# A minibinder against bacterial NADH-quinone oxidoreductase

A glutamate lies among aromatic side chains on a β-sheet of this target, a bacterial NADH-quinone oxidoreductase. A 68-residue helical minibinder is modelled across it and the neighbouring helices and loops. All structures and outcomes here come from computation, not measurement.

Target: MLKDRIDKALAPLSLEKVAPGDYSKTGYHLEVDADPVKMPQVAQALLGEGCFLESLTALDFPEHFTVVYHFANFRELCRTAVHARVPKGQEAPTISHIYPGANWYEREVYDLFGLKFAGHPNLKRILLPETADFHPLLKDFGATQSDA

Starting binder: MEKYTKEILARMVNTFLYREAGGEEPEVTMAELLKMSEEELKEMLKEIADSGQSYAFSNLIEQYDENL

In silico complex, binder last:
């Protein structure tokens, strides 16, 4: 079963939490808490089990952000939510080299919250989608820059 | 939309409700979504697509289409 294979694949990473979710309530079969520095390894493990990245978002708290990664698989049902707690002033590692779909989501999080994803190919740009800094968005749709 | 089963539509809606609930249990549970009709689920997705989450919605559709 996919859930068991994911549990086995994540076990060597010594994550803070890997626990069954209540699918009927939350929509997720696995709830994972991971140190952000381990997220590339988490992403690789999930990719190796045939999961794709549905979505990625960030939640803003007084002393940290929580990045939520949504993984799924259409062949075998096991939706996995991964929470990574990033203290403010720190960066999260990009997973865009493992899941190309993360590129857009990580840029959105950076634009909205200022949370940087280390190693992201296009985070640092002169022309942000709508804004350059902490002001209204710039009009240069799709403009990108290389990573820092 | 024909390529999306009712369960896939419900999973799409759930993704956004889970985001709105702060990565926790949403007010409308997955079980409740699975009881809705396809038409009800499509209407909820239309509201999401017309909201401030329109880009996130488009990206989710792209991920689903690439992996179905």
């Amino acid at each position: 079963m996919l859930k068991d294979r994911i549990d086995k694949a994540l076990a060597p990473l010594s994550l803070e939490k890997v626990a069954p979710g209540d699918y009927s309530k939350t929509g997720y079969h696995l709830e994972v808490d991971a140190d952000p520095v381990k997220m590339p390894q988490v992403a690789q493990a999930l990719l190796g089990e045939g999961c794709f990245l549905e979505s990625l978002t960030a939640l803003d708290f007084p002393e940290h952000f929580t990045v939520v990664y949504h993984f799924a698989n259409f062949r075998e049902l096991c939706r996995t939510a991964v929470h990574a707690r990033v203290p403010k002033g720190q960066e999260a590692p990009t997973i865009s080299h493992i899941y190309p779909g993360a590129n857009w989501y990580e840029r959105e999080v950076y634009d909205l919250f200022g949370l940087k994803f280390a190693g992201h190919p296009n985070l640092k740009r002169i022309l942000l989608p709508e804004t350059a800094d902490f002001h209204p968005l710039l009009k240069d749709f799709g403009a990108t820059q290389s990573d820092a | 939309m024909e390529k999306y089963t009712k369960e896939i539509l419900a999973r799409m809606v759930n993704t956004f409700l889970y985001r709105e609930a702060g990565g926790e249990e949403p007010e409308v549970t997955m079980a409740e979504l699975l009881k809705m009709s396809e038409e009800e689920l499509k209407e909820m997705l239309k509201e999401i697509a017309d909201s401030g989450q329109s880009y996130a919605f488009s990206n989710l559709i792209e991920q689903y289409d690439e992996n179905l």

Target residues are named by letter and number, like that glutamate, E54, and binder residues by position. Each mutant is compared with the parent, the best design so far.

## The sheet and its borders

The first mutant changes R to I at position 19 and G to Y at 22. The arginine, in helix 1, hydrogen-bonds to S55 and touches T57; the loop glycine grazes L59. Predicted binding improves, and this becomes the parent. Isoleucine covers T57, L59, V68 and H70, while tyrosine meets L59 and F61 and bonds to the D60 backbone. Together they probably bury more nonpolar surface.

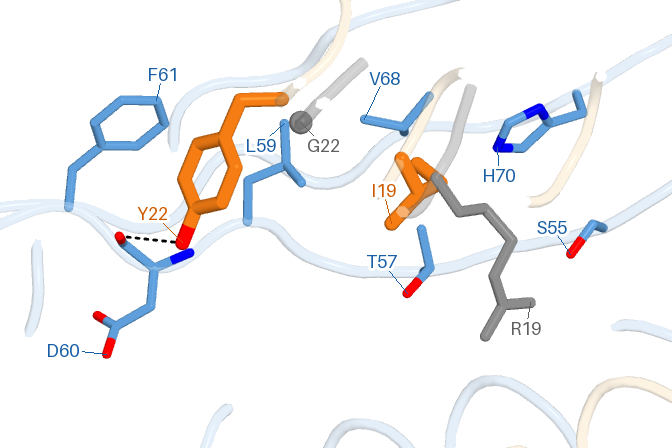
R to I at 19 and G to Y at 22 near T57, L59 and F61, with old side chains gray, new ones orange and target residues blue. Throughout, dashed lines are the polar contacts of just the one model drawn; the text goes by what most predictions agree on, which may be fewer bonds.

Next come Y to E at position 18 and N to Y at 67. The original tyrosine lies against T26, Y28, H70 and A81 and bonds to E31 and H83; the asparagine touches F52 and F74. Prediction places the mutant far below the parent. Glutamate reaches only Y28 and H70, while position 67 keeps its partners, suggesting that the lost ring matters.

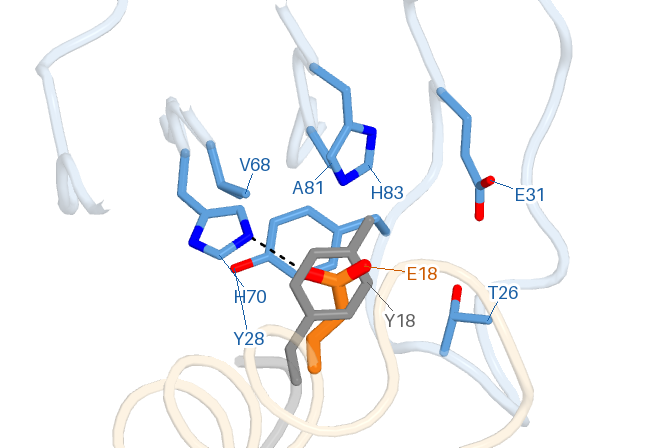
Y to E at 18 among Y28, E31, H70 and H83.

Another mutant combines I to V at position 19, Y to L at 22, E to A at 24 and E to Q at 25. The first two cover the sheet; the glutamates graze T26 and touch K25, respectively. Modelled recognition is poorer. Valine scarcely reaches the sheet and leucine gives up L59 and F61, so the smaller side chains seem to underfill this patch.

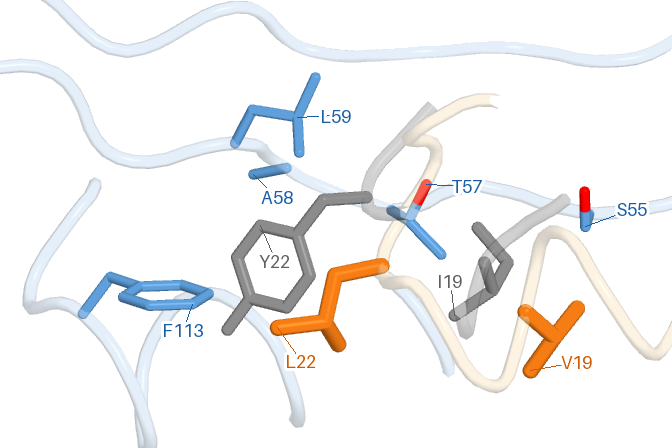
Y to L at 22 and I to V at 19 near T57 and L59, with the parent overlaid on the new pose.

E to Y at position 25, P to D at 26 and A to Q at 31 alter residues facing S24 to T26, while N to R at 59 alters a contact with W104 and Y105. The computed consequence is a large loss. No reliable arrangement emerges, leaving the cause unresolved.

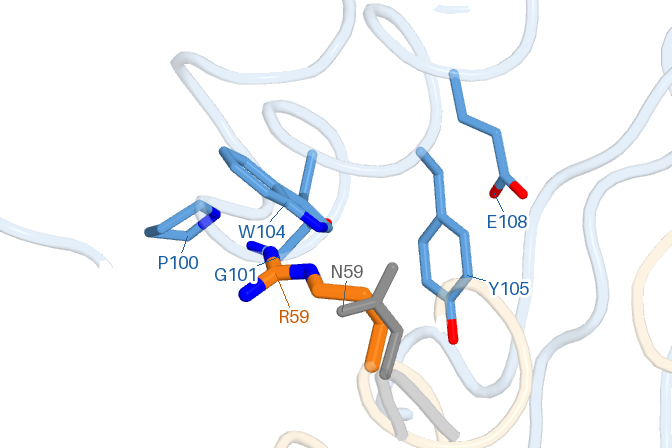
N to R at 59 near W104 and Y105, overlaid on the parent's pose.

## Along binder helices 4 and 1

N to S at position 59 accompanies N to Y at 67. The first asparagine bonds to W104 and touches Y105; the second meets F52 and F74. Carrying both replacements, the binder is impaired in predicted binding. Serine bonds to W104, Y105 and E108, and tyrosine keeps both phenylalanines, but position 60 loses E54. Extra hydrogen bonds may not repay the cost of displacing water.

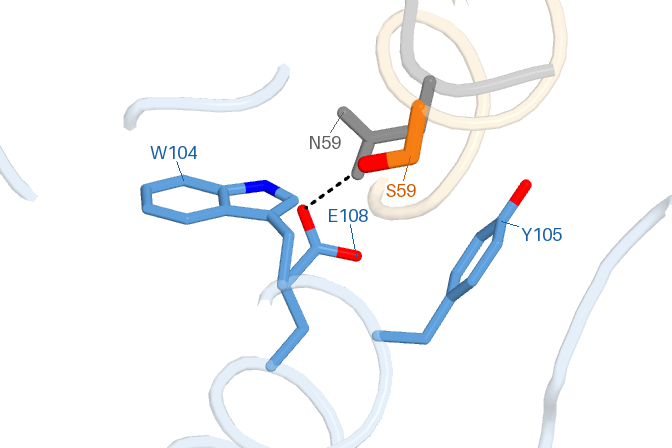
N to S at 59 beside W104, Y105 and E108.

E to Y at position 7 replaces a hydrogen-bond partner of Y23, and L to R at 60 a side chain resting on E54. The computed standing is far below the parent's. No dependable model of the complex explains why, although arginine might have seemed suited to E54.

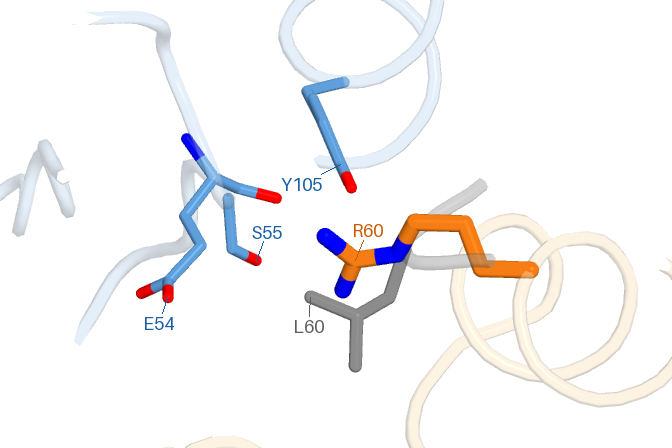
L to R at 60 near E54 and Y105, overlaid on the parent's pose.

The next mutant carries N to H at position 14, I to V at 19, Q to M at 63 and N to Y at 67. Position 14 bonds to R79 and the T26 backbone; the others touch the sheet, Y105 and the F52–F74 pair, respectively. Predicted recognition is much poorer, with a placement too uncertain to implicate any one replacement.

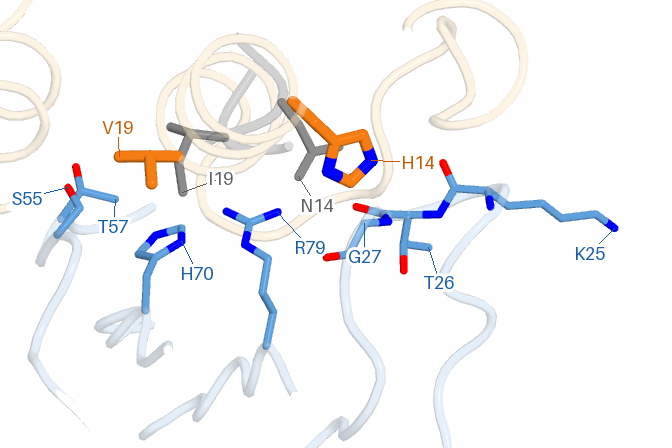
N to H at 14 and I to V at 19 near T26, T57 and R79, overlaid on the parent's pose.

R to E at position 11 reverses a charge lying against R79, while N to Q at 59 lengthens the amide bonded to W104. The modelled result is a gain, and both replacements are kept. Glutamate stays against R79, adds a backbone hydrogen bond to it and bonds to Y23. Glutamine touches W104 and Y105 without the old bond. Relief of charge repulsion is a plausible cause, though neither change is tested alone.

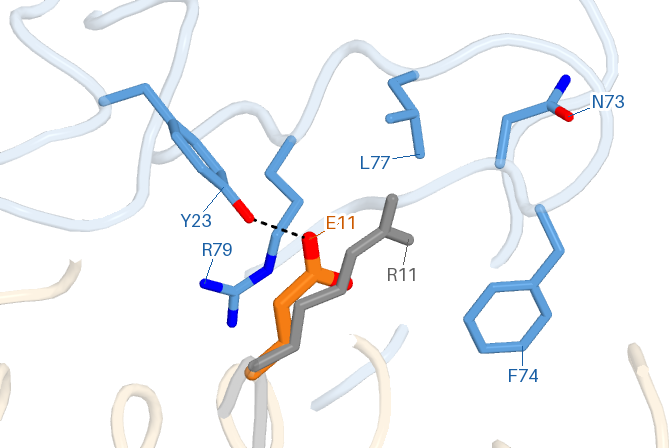
R to E at 11 beside Y23 and R79.

## The aromatic rim

L to F at position 34 enlarges a residue that grazes Y23, and Q to V at 59 shortens one lying on W104 and Y105. Predicted binding is essentially unchanged, and the parent stays. Phenylalanine now rests on Y23 and valine retains both rings, suggesting that position 59 can manage without an amide.

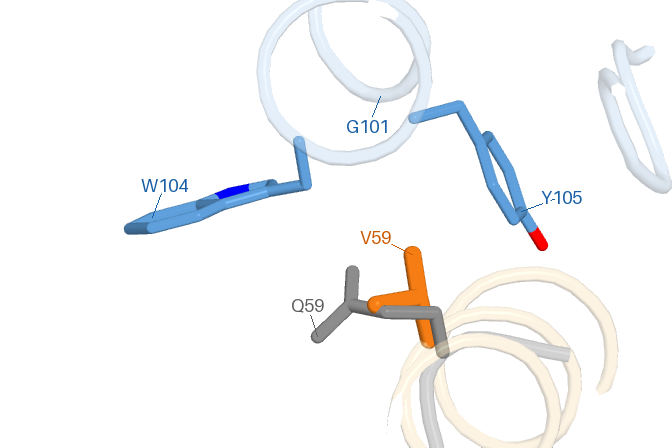
Q to V at 59 beside W104 and Y105.

Next are I to L at position 8, Y to E at 55, A to S at 56 and I to L at 61. Position 8 grazes F74, 55 lies on W104, 56 skims the W104 helix, and 61 has no steady partner. Prediction places this mutant above the parent, which it replaces. Leucine at 8 settles against F74, a possible source of the gain. Glutamate keeps W104 despite the nearby like charge of E108, and the other two make little or no contact.

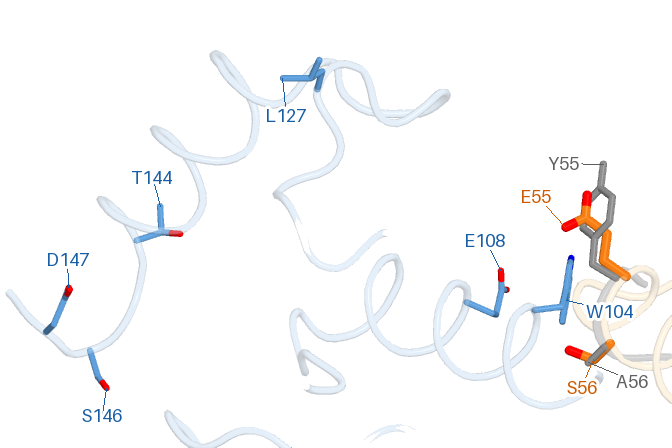
Y to E at 55 and A to S at 56 near W104 and E108.

P to W at position 26 replaces a loop residue skimming K25 and T26, and N to W at 67 the partner of F52 and F74. Modelled recognition is much poorer. The first tryptophan engages K25 and T26 and the second adds L47, but positions 15, 19 and 22 lose contacts with H70, L59 and D60. Bulk at the edges may unseat the centre.

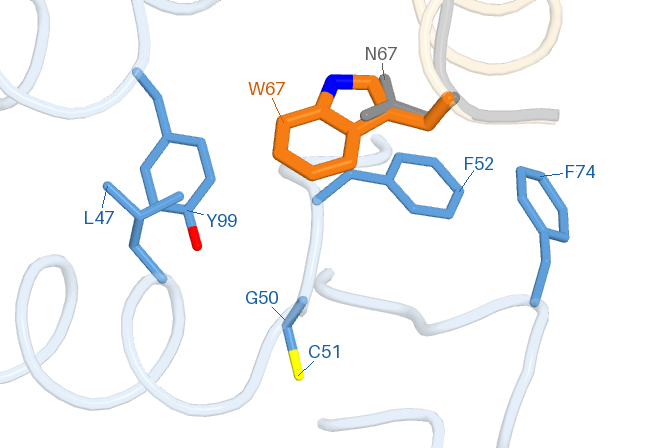
N to W at 67 near L47, F52 and F74.

## Backbone contacts and the surroundings of E54

M to D at position 30 and A to H at 31 alter helix 2, whose backbone bonds to that of S24 and K25 while the methionine lies on Y23, S24 and G27. The predicted consequence is a large loss. No trustworthy placement results; perhaps so close an approach tolerates charge or bulk poorly.

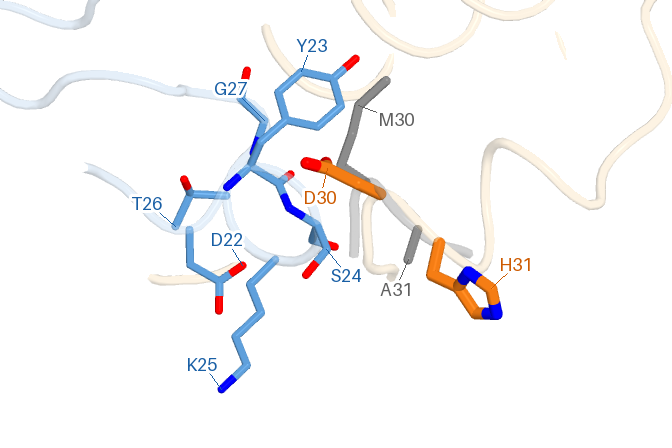
M to D at 30 and A to H at 31 near Y23, S24 and K25, overlaid on the parent's pose.

I to V at position 19 trims the sheet contact, and Q to K at 63 replaces a residue now touching E54 and bonding to the L53 backbone. With these, predicted binding is greatly impaired. The binder shifts, valine has no steady partner, and lysine lies on F52. Lost packing and the lost hydrogen bond may both contribute.

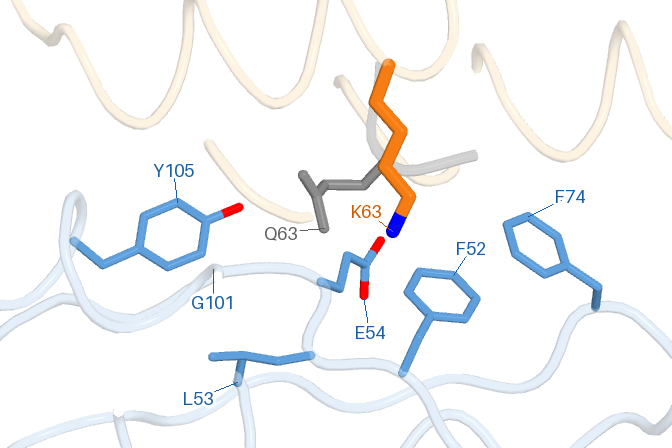
Q to K at 63 near F52, L53 and E54.

Another mutant joins E to D at position 11, I to L at 19, Q to S at 59 and L to F at 68. These face R79 and Y23, the sheet, W104 and Y105, and F74, respectively. Computation places it far below the parent. Though the changes are fairly conservative, the complex is too uncertain to interpret.

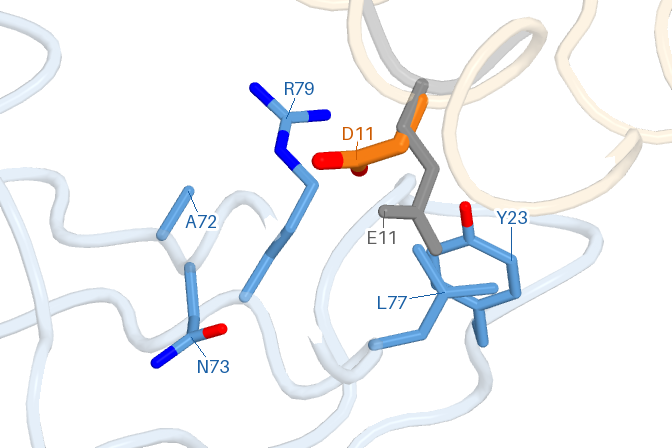
E to D at 11 near Y23 and R79.

L to Y at position 34 changes the residue grazing Y23, and Q to R at 63 the partner of L53 and E54. Predicted recognition is much poorer, with no reliable geometry. As with lysine, a positive charge near E54 may be no substitute for the amide, though tyrosine could also be responsible.

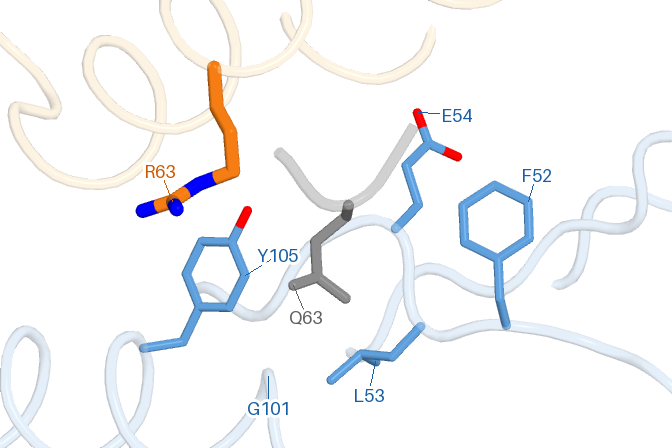
Q to R at 63 near L53 and E54, overlaid on the parent's pose.

## F74 and the W104 helix

L to E at position 8 puts a charge where leucine meets F74, and Q to Y at 59 puts a ring where glutamine meets W104 and Y105. The computed result is a large loss. No credible arrangement shows why, but burying a carboxylate against phenylalanine would probably be costly.

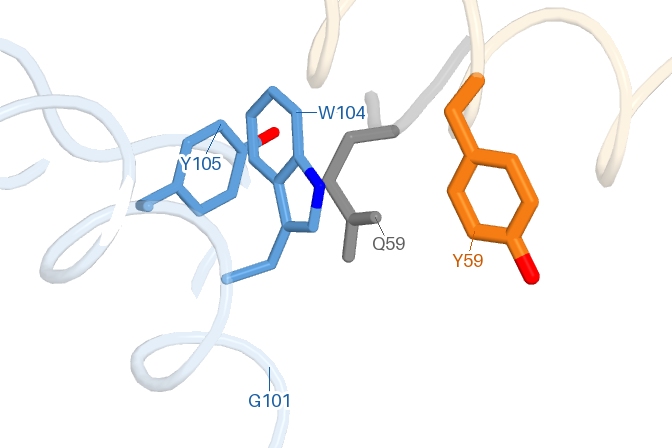
Q to Y at 59 near W104 and Y105, overlaid on the parent's pose.

L to Q at position 8, E to I at 55, Q to V at 59 and Q to M at 63 alter contacts with F74, W104, Y105, L53 and E54. Carrying these, the binder is impaired in predicted binding. Positions 8 and 59 keep their partners, but isoleucine loses W104. Methionine touches F52, E54, G101 and Y105 without bonding to L53, so its broader packing apparently fails to offset the losses.

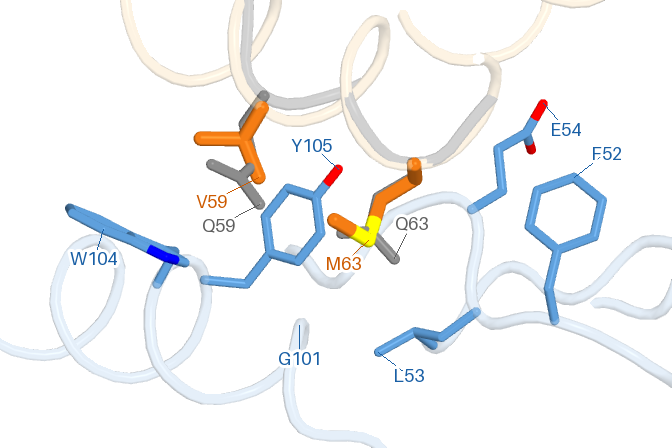
Q to M at 63 and Q to V at 59 near F52, E54, W104 and Y105.

## The whole interface

The best design, predicted to bind far better than the start, carries L at position 8, E at 11, I at 19, Y at 22, E at 55, S at 56, Q at 59 and L at 61.

Final binder: MEKYTKELLAEMVNTFLYIEAYGEEPEVTMAELLKMSEEELKEMLKEIADSGQSESFSQLLEQYDENL

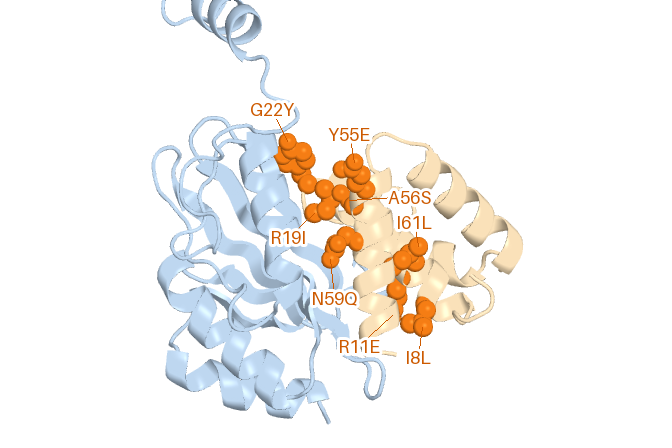
The final complex, with the target pale blue, the binder pale orange and side chains that differ from the start as orange spheres.

Because replacements always come in groups, preferences at single positions remain inferences. On the sheet, the predictions favor isoleucine at 19 between tyrosines at 18 and 22, which both pack and hydrogen-bond. Near R79 they favor glutamate at 11, alongside the polar residues at 14 and 15. Around E54, the favored design has leucine at 60 and hydrogen-bonding glutamine and tyrosine at 63 and 64. Leucines at 8 and 68 cover F74, a medium-sized side chain at 59 meets W104 and Y105, and methionine and alanine at 30 and 31 lie close against S24.

The predictions disfavor mutants that remove the sheet-facing rings, put valine or leucine at 19, add aromatic bulk at 67, replace the amide at 63, or introduce charge at 8, 30 or 60.